# Designing a minibinder for an AB hydrolase-1 domain

The target is an AB hydrolase-1 domain-containing protein from asterids.

Target sequence: MENIQHKYVEVRGLKLHVAEIETGPAVVFLHGFPEIWYSWRHQMIALSTAGFRAIAPDYRGYGLSEMPPEPEKTTFRDLIDDLLAILDSFGIPKVFSKFTA

Starting 84-residue minibinder: EKRKVIFILFSDDGVYVYFGSKEIYSSSDSSRKPVEFSLKQLLDLIKKLGGKNDFEIVFIFRATDDTIDLLKELAEYFFEILSQ

The two are predicted to dock like this:
Amino acid sequence: MENIQHKYVEVRGLKLHVAEIETGPAVVFLHGFPEIWYSWRHQMIALSTAGFRAIAPDYRGYGLSEMPPEPEKTTFRDLIDDLLAILDSFGIPKVFSKFTA
Amino acid sequence: EKRKVIFILFSDDGVYVYFGSKEIYSSSDSSRKPVEFSLKQLLDLIKKLGGKNDFEIVFIFRATDDTIDLLKELAEYFFEILSQ
């Protein structure tokens, strides 16, 4: 698990965890339910060895991310909005910001 | 001009690749196995689809039979947002 960095992004009142290996073109790993970023650990390393930036966020209420106040009310829209904010925070193409305003 | 965004879905019944909303690869030929793929197969697939500099971003999902249609909808949604 060398070189896997752990970062936190404040998104709509929640501190969300992101596992990352820099640098290169971005590859984003989106875990299933009830998985967490750790499910992607081997794939992240393999892609980084090939020169790709590997990014694996934990959804709100999963892994090292904060639990929202009412986790049962989380929607897929919430997860999409979180992801877009994370990508924006990581400087992944400004085209995302044109659609998140 | 369209951005090069790729979605790769891993499920029990295979691996599916989308360029935007268009399915451009399916491994349904390996029809009866757990969702398993080697790290080499993943790298080969990404290289085949355009090399490390030919696309802006790749999304990789893990899916089950229960959620595969929903994940395909999410991939289409992200493509519209990310490709503009």

All structures and binding effects described here are computed, and none has been measured.

## The flanking helices and the central strand

The first variant of the binder is Glu56→Trp + Leu70→Trp + Leu82→Phe. Glu56, in a loop, grazes target Ala26. In helix 2, Leu70 rests on target Phe76 and Leu82 brushes target Phe96. The calculation disfavors the variant and finds no reliable pose. Three enlarged side chains may crowd the interface, but none can be blamed individually.

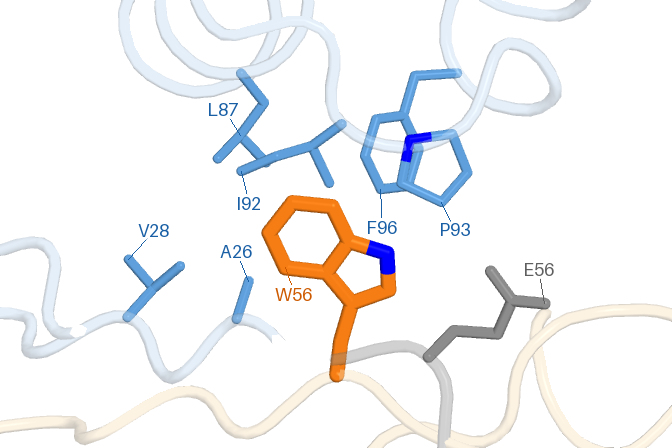
Glu56→Trp is overlaid on the earlier pose near target Ala26, Val28 and Pro93, with the old side chain gray, the new one orange and target residues blue. The close-ups each come from a single predicted structure, whose polar contacts are dashed; some don't hold up in repeat predictions, and the text doesn't count them.

Leu43→Tyr + Leu82→Phe again changes the residue near target Phe96, along with a helix 1 leucine that lies against target Ala46 and Leu47. This pair is also disfavored. Without a dependable pose, it is unclear which ring is harder to accommodate.

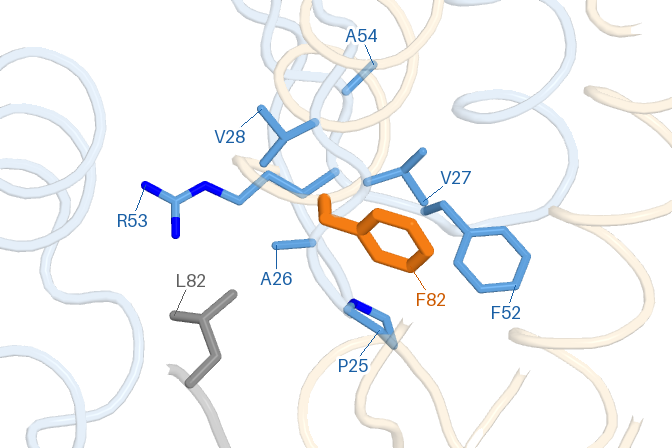
Leu82→Phe is overlaid on the earlier pose, with target Pro25, Val27 and Phe52.

Glu56→Trp + Arg62→Ser + Tyr77→Leu reaches into strand 4. There Arg62 forms a salt bridge with target Glu35, leans on Trp40 and makes a backbone hydrogen bond with Leu30. Binder Tyr77 covers target Ile80, and Glu56 barely reaches Ala26. The variant is disfavored, and its placement is uncertain. Serine is too short and lacks the charge to replace the salt bridge, which may contribute.

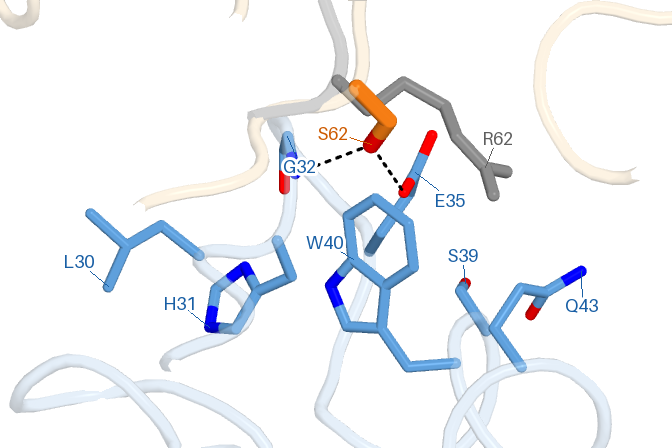
Arg62→Ser is shown with target Leu30, Glu35 and Trp40.

Arg3→Val + Leu74→Arg + Tyr77→Leu alters a loop residue with no lasting target contact and two helix 2 residues that share target Ile80. The calculation disfavors it and settles on no clear complex. Putting a charge against hydrophobic Ile80 is a plausible cost.

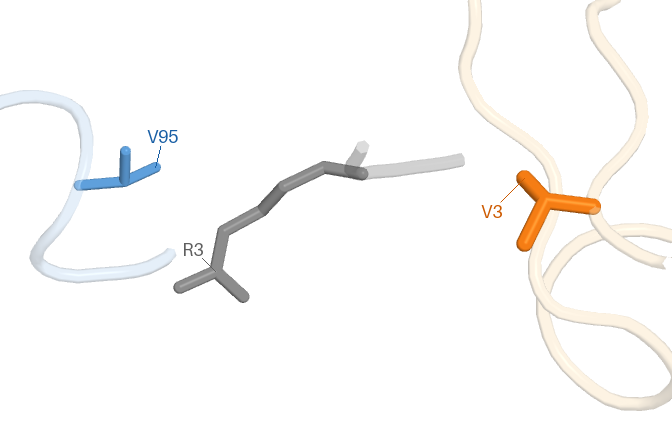
Arg3→Val is overlaid on the earlier pose beside target Val95.

In Leu42→Gln + Leu43→Trp + Gln84→Asn, the two leucines normally meet one target helix, Leu42 at Gln43 and Leu43 at Ala46 and Leu47. Binder Gln84 has no stable partner. The result is disfavored, again with no trustworthy pose. Exchanging neighboring leucines for a polar group and a bulky ring may spoil the fit between helices.

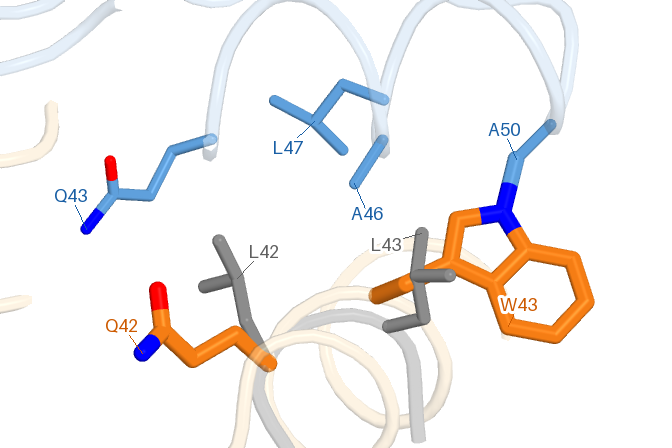
Leu43→Trp and Leu42→Gln are shown with target Gln43, Ala46 and Leu47.

Leu43→Phe + Glu56→Trp + Leu82→Trp places rings at the contact with target Ala46 and Leu47 and at the light contacts with Ala26 and Phe96. It too is disfavored and cannot be placed confidently. A light contact evidently need not mean that there is room for a larger residue.

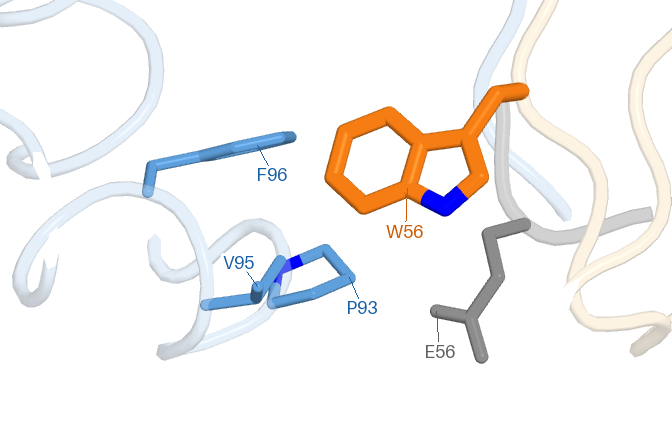
Glu56→Trp is overlaid on the earlier pose near target Pro93, Val95 and Phe96.

## Helix 2 and the target's Phe76–Leu84 face

Leu43→Tyr + Leu74→Val changes the leucine on target Ala46 and Leu47 and the leucine on target Ile80. The calculation is about indifferent, so the starting sequence remains the working design. Tyr43 reaches target Ala50, Val74 moves to target Phe76, and binder Ile81 loses target Leu84. Tyrosine can therefore be tolerated at 43, which casts suspicion on Phe82 in the earlier pair.

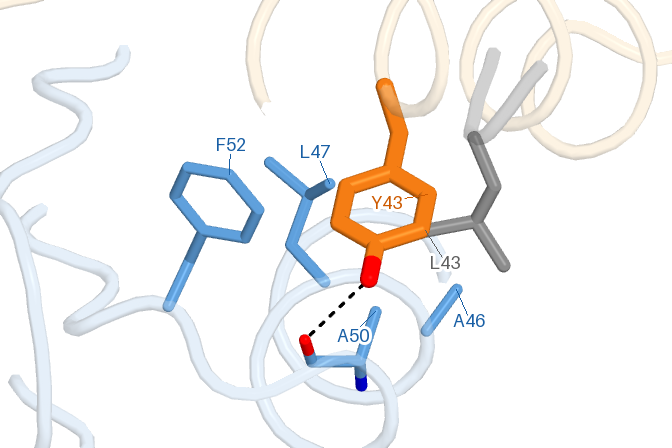
Leu43→Tyr is shown with target Ala46, Leu47 and Ala50.

Leu74→Val + Ile81→Met replaces side chains that pack against target Ile80 and Leu84, respectively. It is neither favored nor disfavored, and is set aside. Val74 again finds target Phe76, Met81 skims Leu84, Val95 and Phe99, and binder Arg62 gains target Gly32. Old and new contacts seem roughly to balance.

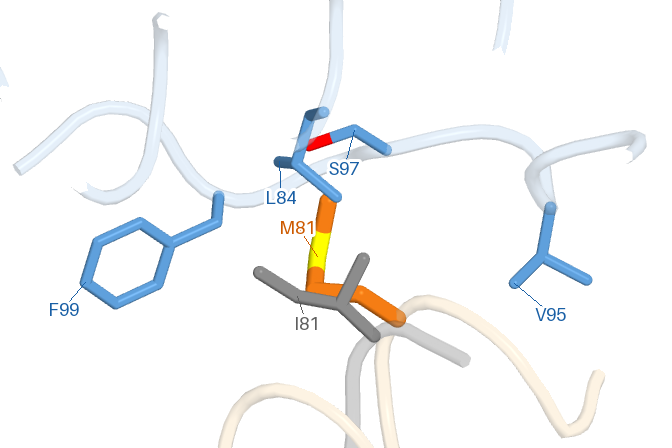
Ile81→Met is shown with target Leu84, Val95 and Phe99.

Leu42→Ser + Ile81→Trp + Gln84→Met involves the contacts with target Gln43 and Leu84, plus the binder's unengaged last residue. The calculation disfavors this combination and gives no credible pose. Both polar replacements for Leu42 have now fared poorly, though always alongside a new tryptophan.

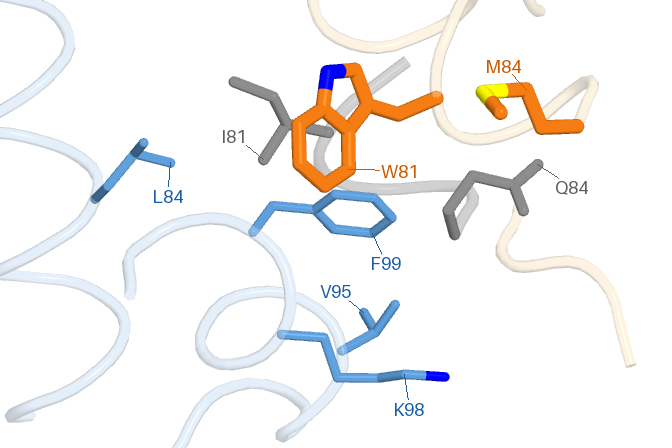
Ile81→Trp and Gln84→Met are overlaid on the earlier pose near target Leu84, Val95 and Phe99.

Arg3→Tyr + Ile81→Arg changes the unengaged loop arginine and the isoleucine on target Leu84. The variant is favored and becomes the working design. The pose shifts: Tyr3 has no steady partner, Arg81 only brushes target Phe96 and Thr100, and binder Phe78 leaves target Ile80 and Leu83. These contacts do not explain the predicted gain.

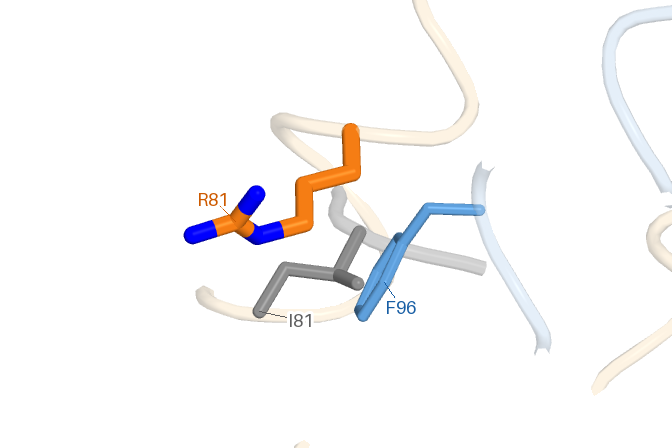
Ile81→Arg is shown near target Phe96, with the two binders superimposed.

## Strand pairing and the surfaces beside it

Phe61→Pro + Leu74→Ile alters a strand 4 residue lying on target Leu30 and the leucine now touching target Ile80 and Leu83. The calculation strongly disfavors it, and no reliable pose emerges. Proline is the likelier cause. It lacks a backbone NH and distorts strands, and this strand pairs directly with the target's.

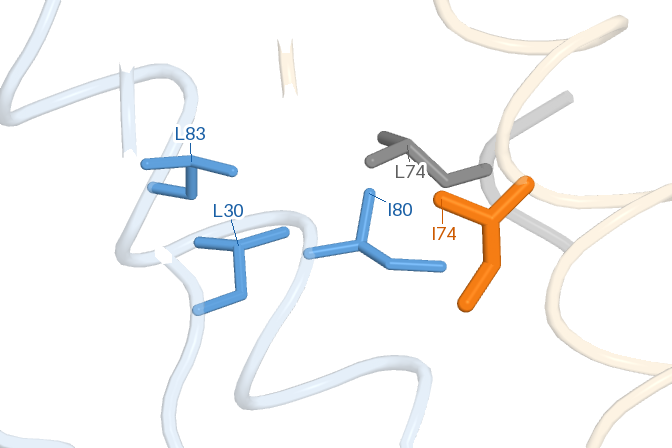
Leu74→Ile is shown with target Leu30, Ile80 and Leu83.

Asp66→Ile + Arg81→Ile replaces a helix 2 aspartate resting on target Phe33 and reverses the substitution near target Phe96 and Thr100. This variant is disfavored. The binder adopts a different pose, with Ile66 against target Trp40 and its backbone hydrogen-bonded to target Gln43, while Ile81 has no consistent contact. The added hydrophobic surface may encourage a less suitable arrangement.

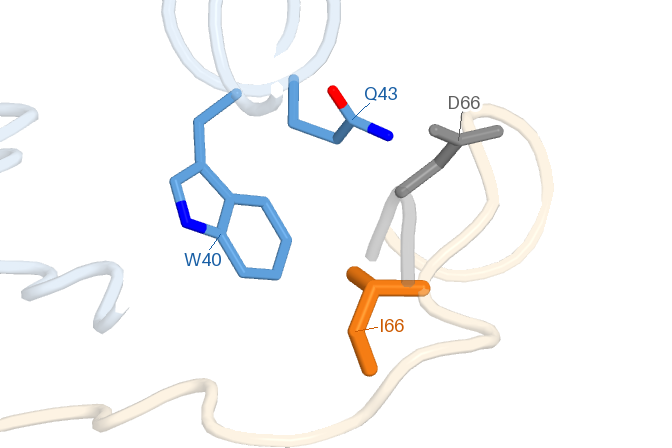
Asp66→Ile is shown near target Trp40 and Gln43, with the two binders superimposed.

Next comes Leu43→Val + Gly50→Tyr + Ile60→Val. Leu43 now only grazes target Ala46, Leu47 and Ala50, and Gly50, also in helix 1, has no steady contact. Ile60 makes backbone hydrogen bonds with target Val28 and Leu30 and packs against Val27, Phe29 and Trp40. The calculation favors the variant, and all three substitutions join the working design.

Val43 sits against target Ala46 and Leu47. Tyr50 packs on target Pro25 and Phe52 and hydrogen-bonds to the backbone of Ala26. Val60 loses target Val27 but keeps its other contacts. Binder Leu39, Ile46 and Lys47 gain target His42, Val27 and Phe52, respectively. The smaller valines may let helix 1 settle closer while tyrosine fills an unused site.

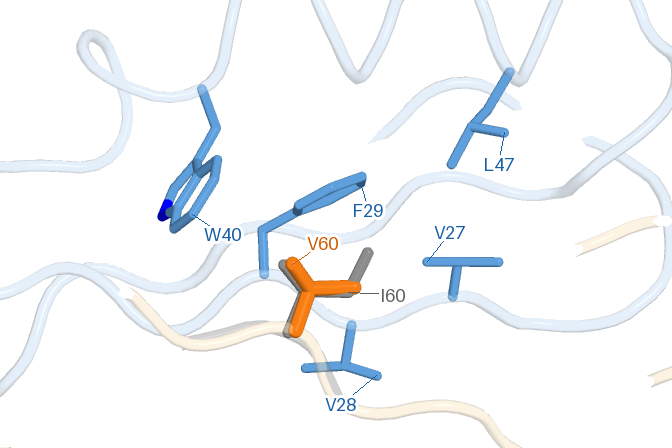
Ile60→Val is shown with target Val28, Phe29 and Trp40.

## The hydrophobic contacts of both helices

Tyr77→Thr + Arg81→Val + Ser83→Asn returns to helix 2. Tyr77 spans target Arg77, Ile80 and Leu84. Arg81 touches target Phe99 and lies near the like charge of target Arg77, while Ser83 has no regular partner. The combination is disfavored. Thr77 and Val81 each contact only target Ile80, and Asn83 stays free. Binder Leu74 gains target Phe76, but Arg62 loses its salt bridge. Those losses probably outweigh any relief from charge repulsion.

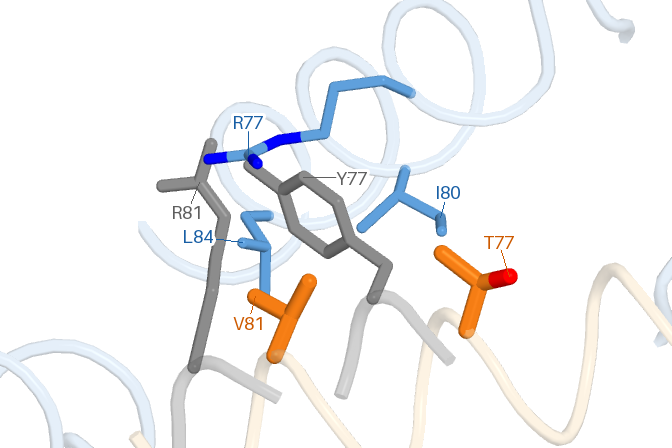
Arg81→Val and Tyr77→Thr are shown with target Arg77, Ile80 and Leu84, with the two binders superimposed.

Lys47→Leu + Phe61→Ile + Thr67→Met changes residues that pack on target Phe52, Leu30 and Phe33, in that order. The calculation shows no real preference, and the working design stands. Each new side chain keeps its predecessor's partner, while small gains and losses occur elsewhere. Position 61 apparently needs no aromatic ring if its replacement is hydrophobic and suits a strand.

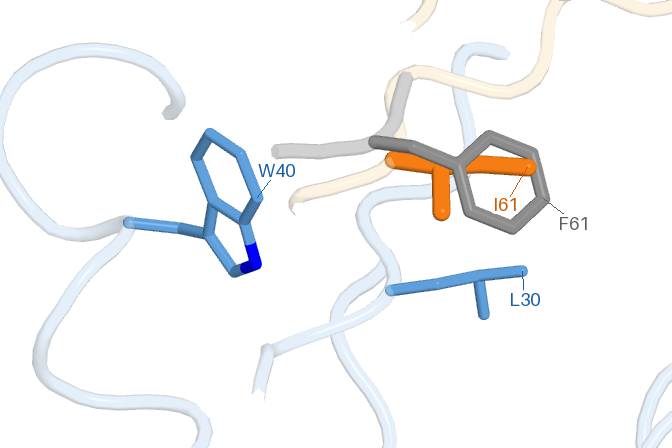
Phe61→Ile is shown with target Leu30 and Trp40.

Tyr50→Leu + Phe61→Asn + Glu73→Asp affects the tyrosine engaging target Pro25, Ala26 and Phe52, the phenylalanine on Leu30, and a glutamate skimming Phe76 and Ile80. It is disfavored by the calculation. Leu50 retains only target Phe52, Asp73 loses contact, and Asn61 both touches target Leu30 and hydrogen-bonds to its backbone. That bond likely cannot repay the loss of tyrosine's interactions and the placing of a polar group on a hydrophobic surface.

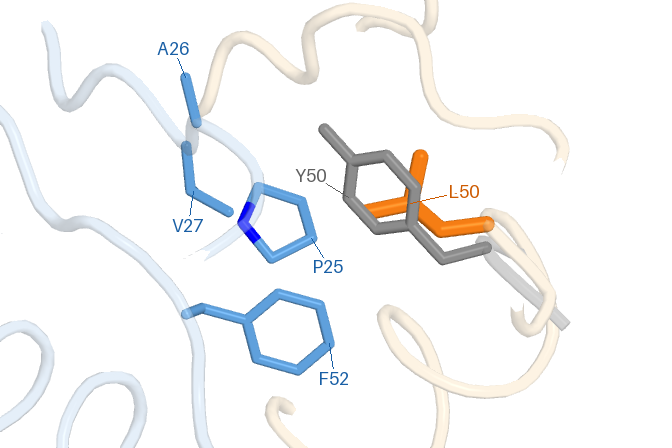
Tyr50→Leu is shown with target Pro25, Ala26 and Phe52.

Leu74→Phe + Phe78→Leu swaps two helix 2 side chains, the first on target Ile80 and the second on Leu84 and Phe96. The calculation disfavors the swap. Yet Phe74 reaches target Tyr59, Phe76, Leu79 and Ile80, Leu78 meets Ile80 and Leu83, and other packing appears nearby. The contacts give no clear reason for the outcome, and more of them need not improve predicted binding.

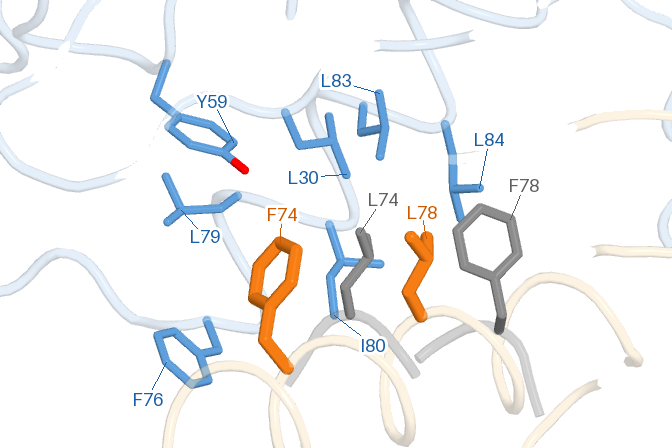
Leu74→Phe and Phe78→Leu are shown with target Tyr59, Phe76, Ile80 and Leu84, with the two binders superimposed.

## The entrance to strand 4

Ile46→Val + Glu56→Ser + Ile57→Val shortens three side chains. Ile46 packs against target Val27, Leu47 and Phe52, Glu56 against Pro93, and Ile57 against Val28, Leu87 and Ile92. The variant is strongly favored and becomes the working design.

Val46 keeps target Leu47 and Phe52, Ser56 hydrogen-bonds to the backbone of target Pro93, and Val57 meets target Ala26, Val28 and Ile92. The binder's N-terminus also engages: Glu1 packs on target Lys94 and Phe96, and Lys2 makes a backbone hydrogen bond with target Val95. Less bulk may let this target loop lie closer, which would fit the poor showing of every Trp56 variant. No single substitution can take the credit.

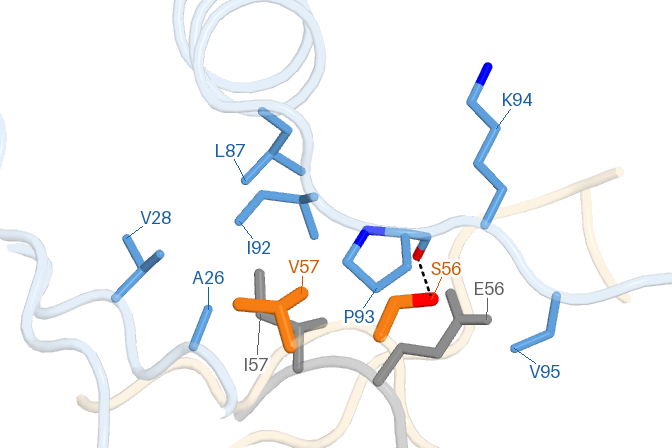
Ile57→Val and Glu56→Ser are shown with target Ala26, Val28, Ile92 and Pro93.

## The assembled interface

This last variant is the best overall, strongly favored over the start and with a confidently predicted interface. It carries Arg3→Tyr + Leu43→Val + Ile46→Val + Gly50→Tyr + Glu56→Ser + Ile57→Val + Ile60→Val + Ile81→Arg.

Final sequence: EKYKVIFILFSDDGVYVYFGSKEIYSSSDSSRKPVEFSLKQLVDLVKKLYGKNDFSVVFVFRATDDTIDLLKELAEYFFERLSQ

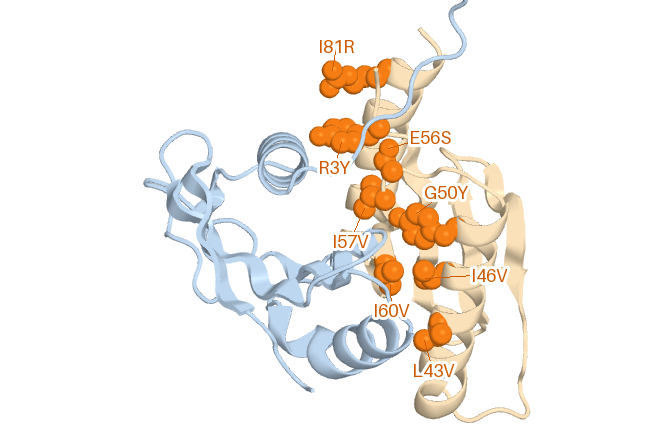
The final complex shows the target in pale blue and the binder in pale orange, with side chains that differ from the start as orange spheres.

The predictions favor a binder built around strand pairing, with the backbones of Val58 and Val60 bonded to target Ala26, Val28 and Leu30. Along that strand, they favor compact valines at 57 and 60, hydrophobic residues at 59 and 61, and Arg62 opposite target Glu35.

In helix 1, the preferred pattern is leucine at 39 and 42, valine at 43 and 46, and Tyr50 reaching target Pro25, Ala26 and Phe52. Helix 2 covers target Phe76, Ile80 and Leu84 with Leu70, Leu74, Tyr77 and Phe78. A small polar residue suits position 56. Tyr3, initially unengaged, ends up against target Leu84, Leu87, Ile92 and Lys94, with hydrogen bonds to Asp88. Arg81 is retained but has no clear final contact.

The predictions discourage proline or a polar residue at 61, large rings at 56 and 82, polar residues at 42, a charge at 74, and shortening Arg62 or Tyr77. Because every substitution was tested in combination, these preferences remain inferences.